Client: The target is a cadherin domain of human protocadherin beta-4: LTSSIPENAPETVVSIFRIRDRDSGENGKMICSIPDNLPFILKPTLKNFYTLVTERPLDRETSAEYNITIAVTDLGTPRLKTQQNITVQVSDVNDNAPAF

The starting antibody Fv, numbered sequentially along each chain, is: VH: QVQLQESGPGLVKPSQTLSLTCSFSGFSTDNELYIIGWIRQPSGKGLEWLAHIYMFGLPYYNPSLKSRLTISKDTSKNQVSLKITSVTAADTAVYFCARSESGQNYFDSWGQGTLVTVSS VL: DIQMTQSTSSLSASVGDRVTITCRASQSARVYLNWYQQKPGKAVKLLIYWTSKLQSGVPSRFSGSGSGTDYTLTISSLQQEDFATYFCQQYYSSTYTFGQGTKLEIK

This is the structural model for those sequences.
Amino acid sequence: LTSSIPENAPETVVSIFRIRDRDSGENGKMICSIPDNLPFILKPTLKNFYTLVTERPLDRETSAEYNITIAVTDLGTPRLKTQQNITVQVSDVNDNAPAF
Amino acid sequence: QVQLQESGPGLVKPSQTLSLTCSFSGFSTDNELYIIGWIRQPSGKGLEWLAHIYMFGLPYYNPSLKSRLTISKDTSKNQVSLKITSVTAADTAVYFCARSESGQNYFDSWGQGTLVTVSS
Amino acid sequence: DIQMTQSTSSLSASVGDRVTITCRASQSARVYLNWYQQKPGKAVKLLIYWTSKLQSGVPSRFSGSGSGTDYTLTISSLQQEDFATYFCQQYYSSTYTFGQGTKLEIK
Repeated sequence: LTSSIPENAPETVVSIFRIRDRDSGENGKMICSIPDNLPFILKPTLKNFYTLVTERPLDRETSAEYNITIAVTDLGTPRLKTQQNITVQVSDVNDNAPAF
Repeated sequence: QVQLQESGPGLVKPSQTLSLTCSFSGFSTDNELYIIGWIRQPSGKGLEWLAHIYMFGLPYYNPSLKSRLTISKDTSKNQVSLKITSVTAADTAVYFCARSESGQNYFDSWGQGTLVTVSS
Repeated sequence: DIQMTQSTSSLSASVGDRVTITCRASQSARVYLNWYQQKPGKAVKLLIYWTSKLQSGVPSRFSGSGSGTDYTLTISSLQQEDFATYFCQQYYSSTYTFGQGTKLEIK
């Protein structure tokens, strides 16, 4: 899963994640996280949806690419863990191509 | 070819709810990061953004109007709707819908607009 | 709140003139400033995005420039069809803010 975001862009939704709950109702609690110290935040937005959003404008000189592991823990019984990876490329605003 | 068309009641009485529909075509809503927004223009005045919604369903609202606005989508019909409660004469305007996409920060396609008049 | 100011609300010009329309943002747009054209009875049209990028199908006589808080739209040789109202726009913190518009009229 790869997205491209121009540097210095304002807050941008990079990707969405739908979380399927095996134990609907009683055990619908899920914890989603990404590593600390990335310029991204993982926001719960709708029921069973998370969005990955830039937390601050990205600086291509600091990093032209981020490889982000999203960890999902279903707190049901049994407790389940899964991972999803996304690559975010930071483009020069003068060379930015349309997303996809 | 991307097309957007607004429809609305034309005339609404004060204190009622204004309902608007944007019908669109020419792009796939499988890209859930497409956005439909609503912008209005009172006669002789500038453009005011009201709300927008991503095709996966996440809405955003102009903070000054948020308590009166509801935006929703029906992607099976290729429609986005806006409701504005408790209308007054200040809500008289031409209403446009327009398309964007996450990361663009601009509206690349607009409908022709529909006039709504709030009057007794 | 972001405010977008177009200091000139109406501008008169003749066909062939070079026209410049300005826009000032109360907070830096970081070059993510956009320009639209509106003619009566027609859909609003995107002209320039991200300061200087020309939207597909827009004539090359249109150009944009600027940085920080100060931006301009330039029409290098005004044509009859360019008489319209022009709006600048910024996106910040999930909101869209438009300038009040500059109406370009025949002199």

Consultant: All structures and effects on binding here are computed predictions, not measurements.

Client: The first step makes H:Tyr54Ala in the heavy chain and L:Tyr32Ile in the light. On the target, whose residues carry no prefix, H:Tyr54 touches Val13, while L:Tyr32 contacts Pro6, Asn8, Ala9, Pro10 and Val93 and hydrogen-bonds to the Glu7 backbone. Would these changes compromise the binder's hold?

Consultant: Yes, they are predicted to weaken it, so the start remains the running best. No reliable pose emerges, though removing two aromatic rings plausibly costs contact surface.

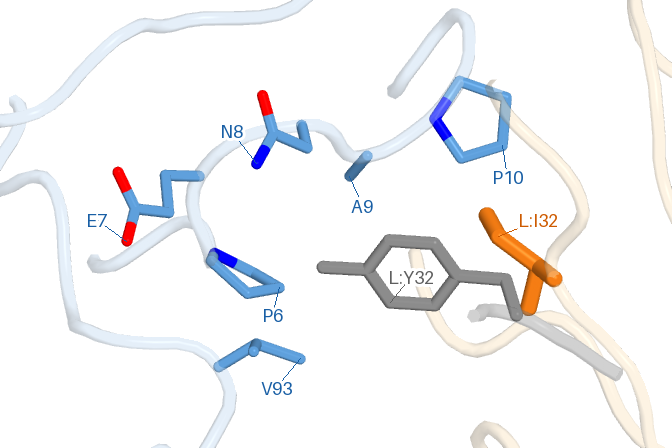
L:Tyr32Ile overlaid on the earlier pose near Pro6, Pro10 and Val93, with the old side chain gray, the new orange and target residues blue. These views use one predicted model apiece and draw its polar contacts as dashes; only those that persist from model to model count as bonds in the text.

Client: H:Phe56 rests against Ile16, Leu46, Phe49 and Thr51, H:Glu101 grazes Phe100, and L:Tyr91 meets Pro10. Do H:Phe56Tyr, H:Glu101Asp and L:Tyr91Ala improve binding?

Consultant: No, predicted binding worsens. A hydroxyl may suit the largely nonpolar patch around H:Phe56 poorly, but the pose is uncertain and any of the three could be responsible.

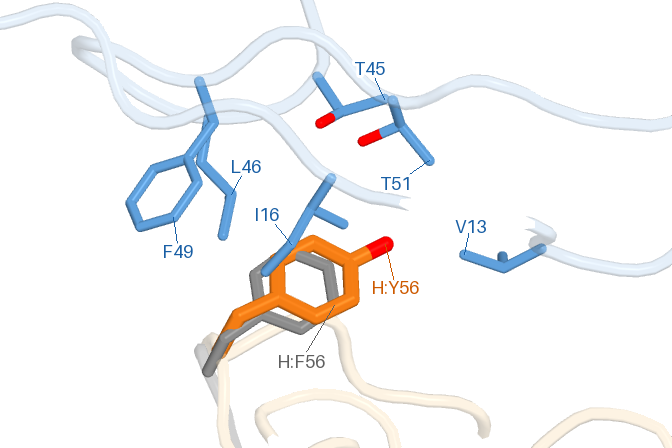
H:Phe56Tyr beside the target's Ile16, Leu46, Phe49 and Thr51.

Client: H:Asn31 has no stable contact, H:Tyr54 touches Val13, and L:Tyr32 covers the Pro10 loop. Does a variant with H:Asn31Ile, H:Tyr54Phe and L:Tyr32Val bind less or more avidly than the running best?

Consultant: Far less avidly, by prediction. Without a dependable pose, the contacts cannot explain why.

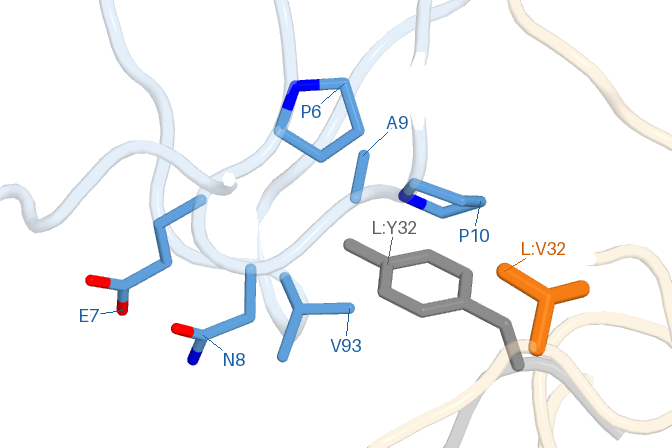
L:Tyr32Val overlaid on the earlier pose near the target's Pro6, Ala9 and Pro10.

Client: H:Leu33 brushes Val13, Val14 and Ile16, H:Tyr54 sits on Val13, and H:Gly57 skims Leu46. Following H:Leu33Ser, H:Tyr54Ile and H:Gly57Leu, how does the binder compare?

Consultant: It is expected to bind far worse, with no clear placement. Losing the ring or the flexible glycine might disturb heavy-chain CDR2.

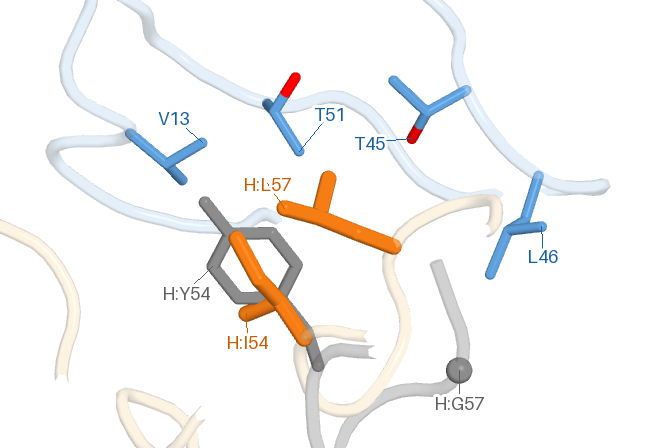
H:Gly57Leu and H:Tyr54Ile overlaid on the earlier pose near the target's Val13 and Leu46.

Client: H:Glu101 and H:Gly103 only graze Phe100 and Thr12 respectively, while L:Tyr32 covers the Pro10 loop. Would H:Glu101Lys, H:Gly103Asn and L:Tyr32Val loosen the hold?

Consultant: Unlikely; the modelled hold tightens, and this becomes the running best. H:Asn103 hydrogen-bonds to Ser3 and the Ser4 backbone, L:Val32 keeps Ala9 and Pro10, and H:Lys101 has no lasting partner. H:Tyr54 shifts from Val13 to Ile16, and H:Phe56 leaves Thr51. The new hydrogen bonds may outweigh the lost tyrosine contacts, though no change is isolated.

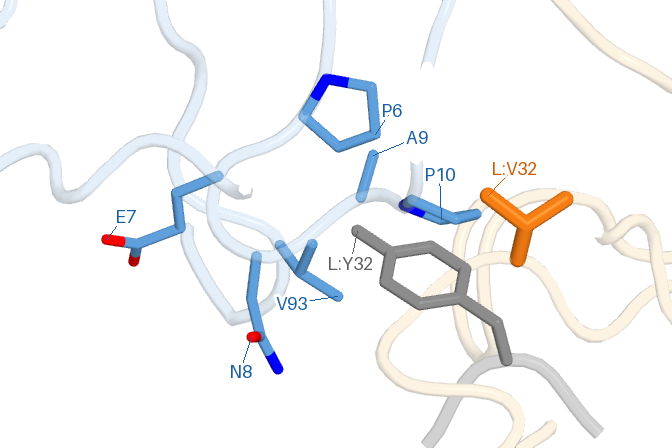
L:Tyr32Val beside the target's Pro6, Ala9, Pro10 and Val93.

Client: H:Asn103 holds Ser3 and Ser4. L:Arg30 hydrogen-bonds to Asn8 and lies against Pro10 and Pro57, and L:Val31 contacts Pro6, Ala9 and Val93. Do H:Asn103Pro, L:Arg30Ser and L:Val31Ser improve binding?

Consultant: No, the prediction is roughly neutral, so they are not kept. H:Pro103 meets Ile5, L:Ser30 touches only Asn8, and L:Ser31 keeps Pro6 and Val93 while hydrogen-bonding to the Glu7 backbone. H:Tyr54 loses Ile16. Gains and losses may cancel.

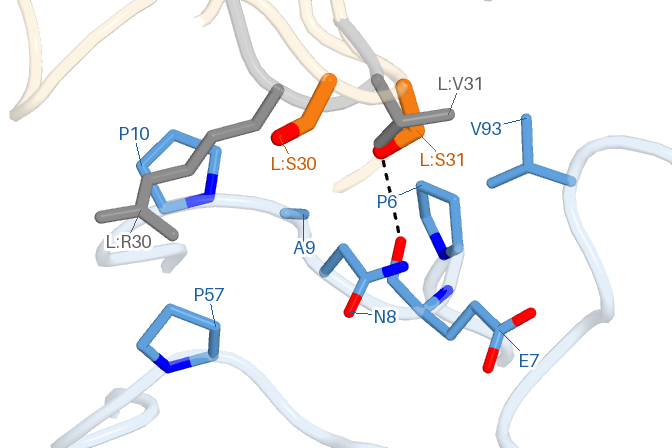
L:Val31Ser and L:Arg30Ser near the target's Glu7, Asn8, Pro57 and Val93.

Client: H:Leu33 now rests on Ser15 and Ile16, and H:Leu58 on Thr45 and Leu46, while L:Ser52 skims Val93 and Asn94. With H:Leu33Gly, H:Leu58Thr and L:Ser52Phe, is binding less or more avid?

Consultant: Far less avid in the prediction, with no trustworthy pose. Losing both leucines probably strips away hydrophobic packing, and phenylalanine may crowd its site.

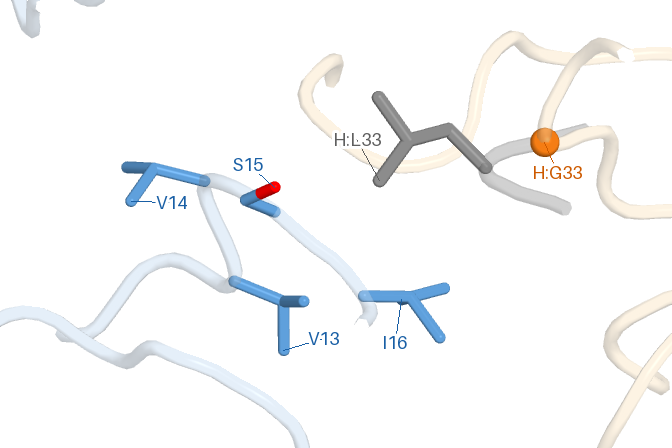
H:Leu33Gly overlaid on the earlier pose along the target's Val13 to Ile16.

Client: H:Phe56 contacts Ile16, Leu46 and Phe49; L:Arg30 contacts Asn8, Pro10 and Pro57; L:Trp50 lies on Pro6. Following H:Phe56Leu, L:Arg30Thr and L:Trp50Lys, how does binding compare?

Consultant: Computed binding is far worse than the running best's, and the pose is unresolved. These nonpolar surfaces may need broad aromatic side chains.

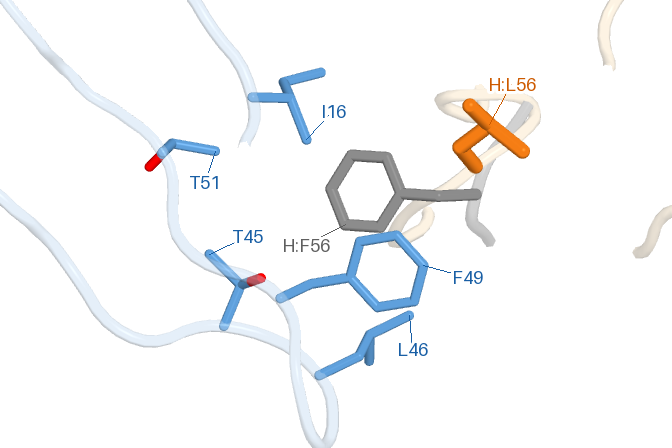
H:Phe56Leu overlaid on the earlier pose near the target's Ile16, Leu46 and Phe49.

Client: H:Glu32 touches Ile16, and L:Ser52 brushes Val93 and Asn94. Would H:Glu32Leu and L:Ser52Ala compromise the hold?

Consultant: Unlikely; it is predicted to tighten, and both join the running best. H:Leu32 reaches Phe49 as well as Ile16, while L:Ala52 just grazes Val93. Leucine plausibly suits this greasy patch better than a carboxylate, although the alanine may contribute.

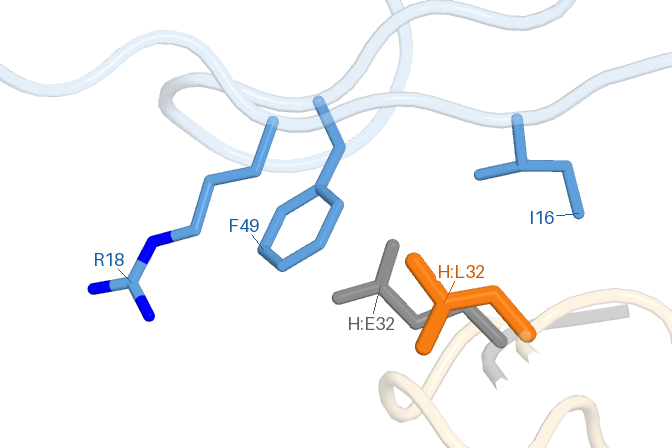
H:Glu32Leu beside the target's Ile16, Arg18 and Phe49.

Client: H:Leu32 spans Ile16 and Phe49, L:Tyr91 now skims Pro10 and Glu11, and L:Tyr92 rests on Pro10. Do H:Leu32His, L:Tyr91Leu and L:Tyr92Phe improve binding?

Consultant: No, modelled binding becomes far worse, without a reliable pose. Histidine may be too polar for that patch, but the tyrosine changes could matter too.

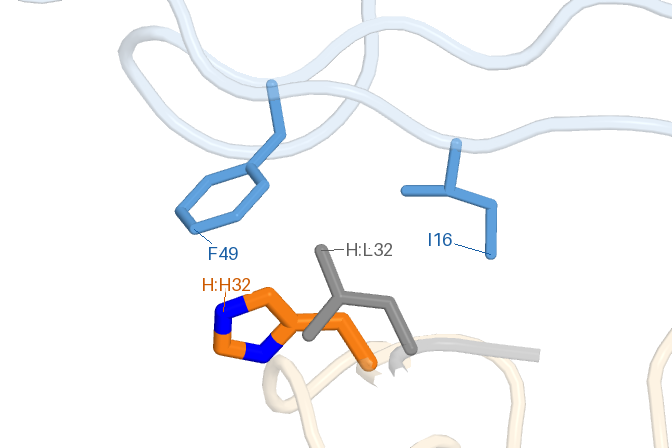
H:Leu32His overlaid on the earlier pose near the target's Ile16 and Phe49.

Client: H:Phe56 sits among Ile16, Leu46 and Phe49, and L:Ala29 grazes Pro10. Does the variant with H:Phe56Ile and L:Ala29Trp bind less or more avidly?

Consultant: Less avidly, as computed. H:Ile56 keeps all three partners, and L:Trp29 finds no stable one. L:Tyr91 regains Pro10, but packing is lost between H:Leu58 and Leu46, H:Ser102 and Val13, and L:Val31 and Pro6. The altered shapes may shift how the binder sits.

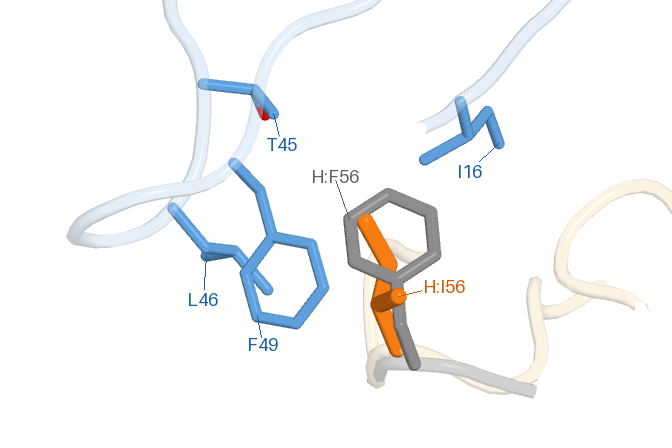
H:Phe56Ile among the target's Ile16, Thr45, Leu46 and Phe49.

Client: This step repeats H:Asn103Pro, L:Arg30Ser and L:Val31Ser on the newer running best, where the old residues still engage Ser3, Ser4, the Pro10 loop, Pro57 and Val93. How does binding compare now?

Consultant: It is predicted to be worse. H:Pro103 again meets Ile5, and L:Ser30 hydrogen-bonds to the Asn8 backbone, but L:Ser31 touches only Val93. Without its Pro6 and Glu7 contacts, there may be too little to offset the lost asparagine bonds.

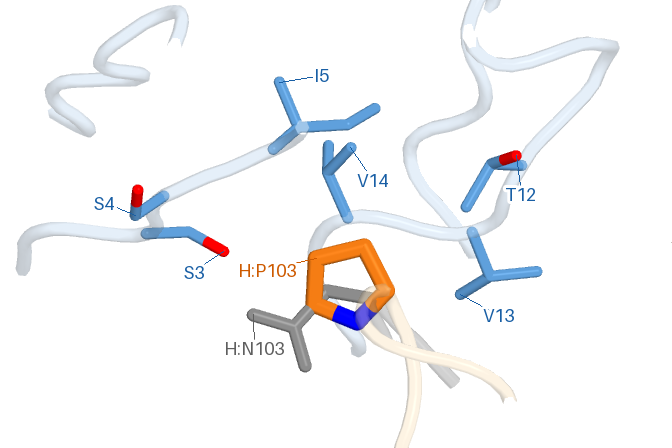
H:Asn103Pro beside the target's Ser3, Ser4 and Ile5.

Client: H:Asn103 bonds to Ser3 and Ser4, while L:Lys53 hydrogen-bonds to the Asp92 backbone and touches Val93. Would H:Asn103Glu and L:Lys53His compromise the hold?

Consultant: Yes, a weaker hold is expected. H:Glu103 keeps the Ser3 bond and touches Ile5 but loses Ser4, L:His53 hardly reaches Asp92, and H:Leu32 loses Phe49. The missing backbone hydrogen bonds are a plausible cause.

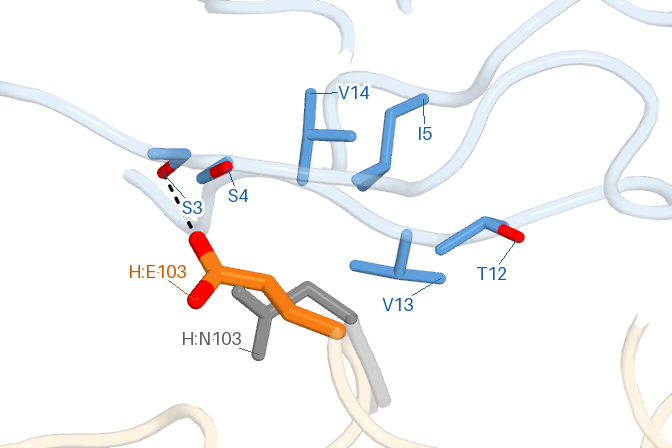
H:Asn103Glu near the target's Ser3, Ser4 and Ile5.

Client: With H:Leu32 on Ile16 and Phe49, and H:Asn103 on Ser3 and Ser4, do H:Leu32Asp and H:Asn103Gly improve binding?

Consultant: No, predicted binding is far worse, and the placement is unclear. Putting charge on the hydrophobic patch and removing the hydrogen-bonding amide could both hurt.

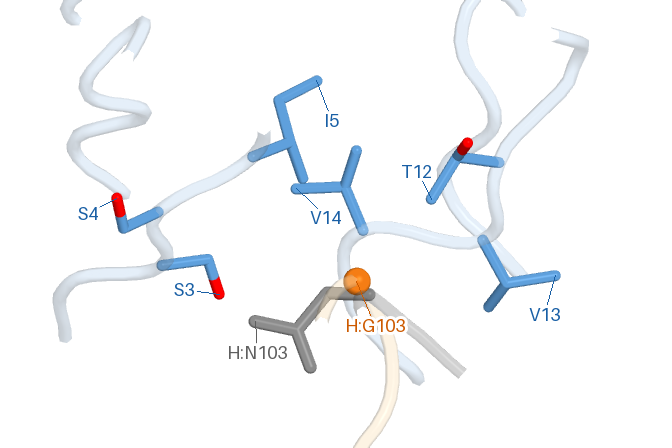
H:Asn103Gly near the target's Ser3, Ser4 and Val13.

Client: H:Lys101 and L:Thr51 lack stable target contacts, while L:Val31 touches Pro6, Ala9 and Val93. Following H:Lys101Glu, L:Val31Ser and L:Thr51Ile, how does the binder compare?

Consultant: It is predicted to bind better, and all three are kept. L:Ser31 retains Pro6 and Val93 and hydrogen-bonds to the backbones of Glu7 and Ala9. H:Glu101 and L:Ile51 have no steady partners, and H:Ser102 loses its packing against Val13. A small hydroxyl seems to suit this loop, though the other changes may act indirectly.

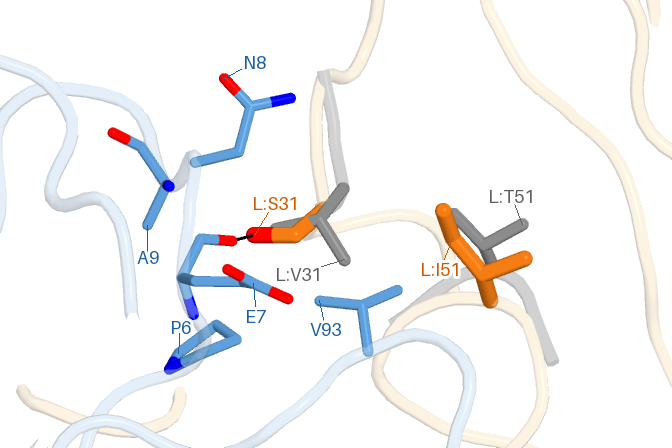
L:Val31Ser and L:Thr51Ile near the target's Pro6, Glu7, Ala9 and Val93.

Client: Which design is best overall?

Consultant: That one, with a confidently modelled interface and far better predicted binding than the start. It carries H:Glu32Leu, H:Gly103Asn, L:Val31Ser, L:Tyr32Val, L:Thr51Ile and L:Ser52Ala: VH: QVQLQESGPGLVKPSQTLSLTCSFSGFSTDNLLYIIGWIRQPSGKGLEWLAHIYMFGLPYYNPSLKSRLTISKDTSKNQVSLKITSVTAADTAVYFCARSESNQNYFDSWGQGTLVTVSS VL: DIQMTQSTSSLSASVGDRVTITCRASQSARSVLNWYQQKPGKAVKLLIYWIAKLQSGVPSRFSGSGSGTDYTLTISSLQQEDFATYFCQQYYSSTYTFGQGTKLEIK

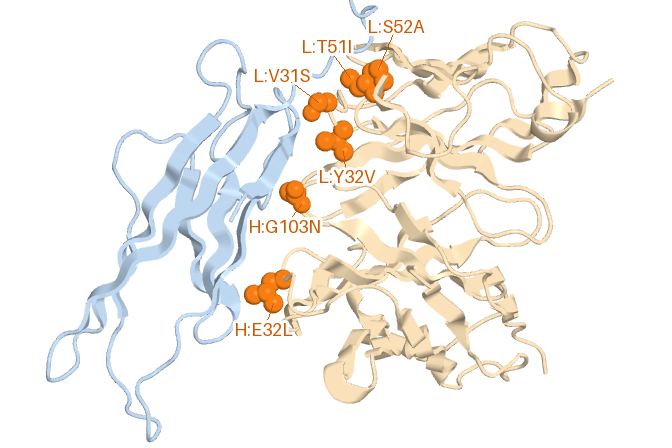
The final complex, with the target pale blue, the binder pale orange and side chains differing from the start as orange spheres.

Client: What does this target want from a binder?

Consultant: The predictions favor hydrophobic cover over Ile16, Leu46 and Phe49, supplied by H:Leu32, H:Leu33 and H:Leu58 and the rings of H:Tyr54 and H:Phe56. Likewise, aromatic L:Trp50 covers Ile5 and Pro6, while compact L:Val32 suffices at Pro10.

Elsewhere they favor polar side chains that can reach the target's backbone: the H:Asn103 amide at Ser3 and Ser4, and small L:Ser31 at Glu7 and Ala9. Long, basic residues complete the site, with L:Arg30 bonding to Asn8 and L:Lys53 bonding to Asp92 and forming a salt bridge with Asp95.

They disfavor charged or polar replacements for H:Leu32, shrinking the other interface leucines, and replacing H:Tyr54, H:Phe56, L:Trp50 or L:Tyr91. No variant replacing H:Asn103 comes out ahead. Since every step combines changes, each preference remains an inference.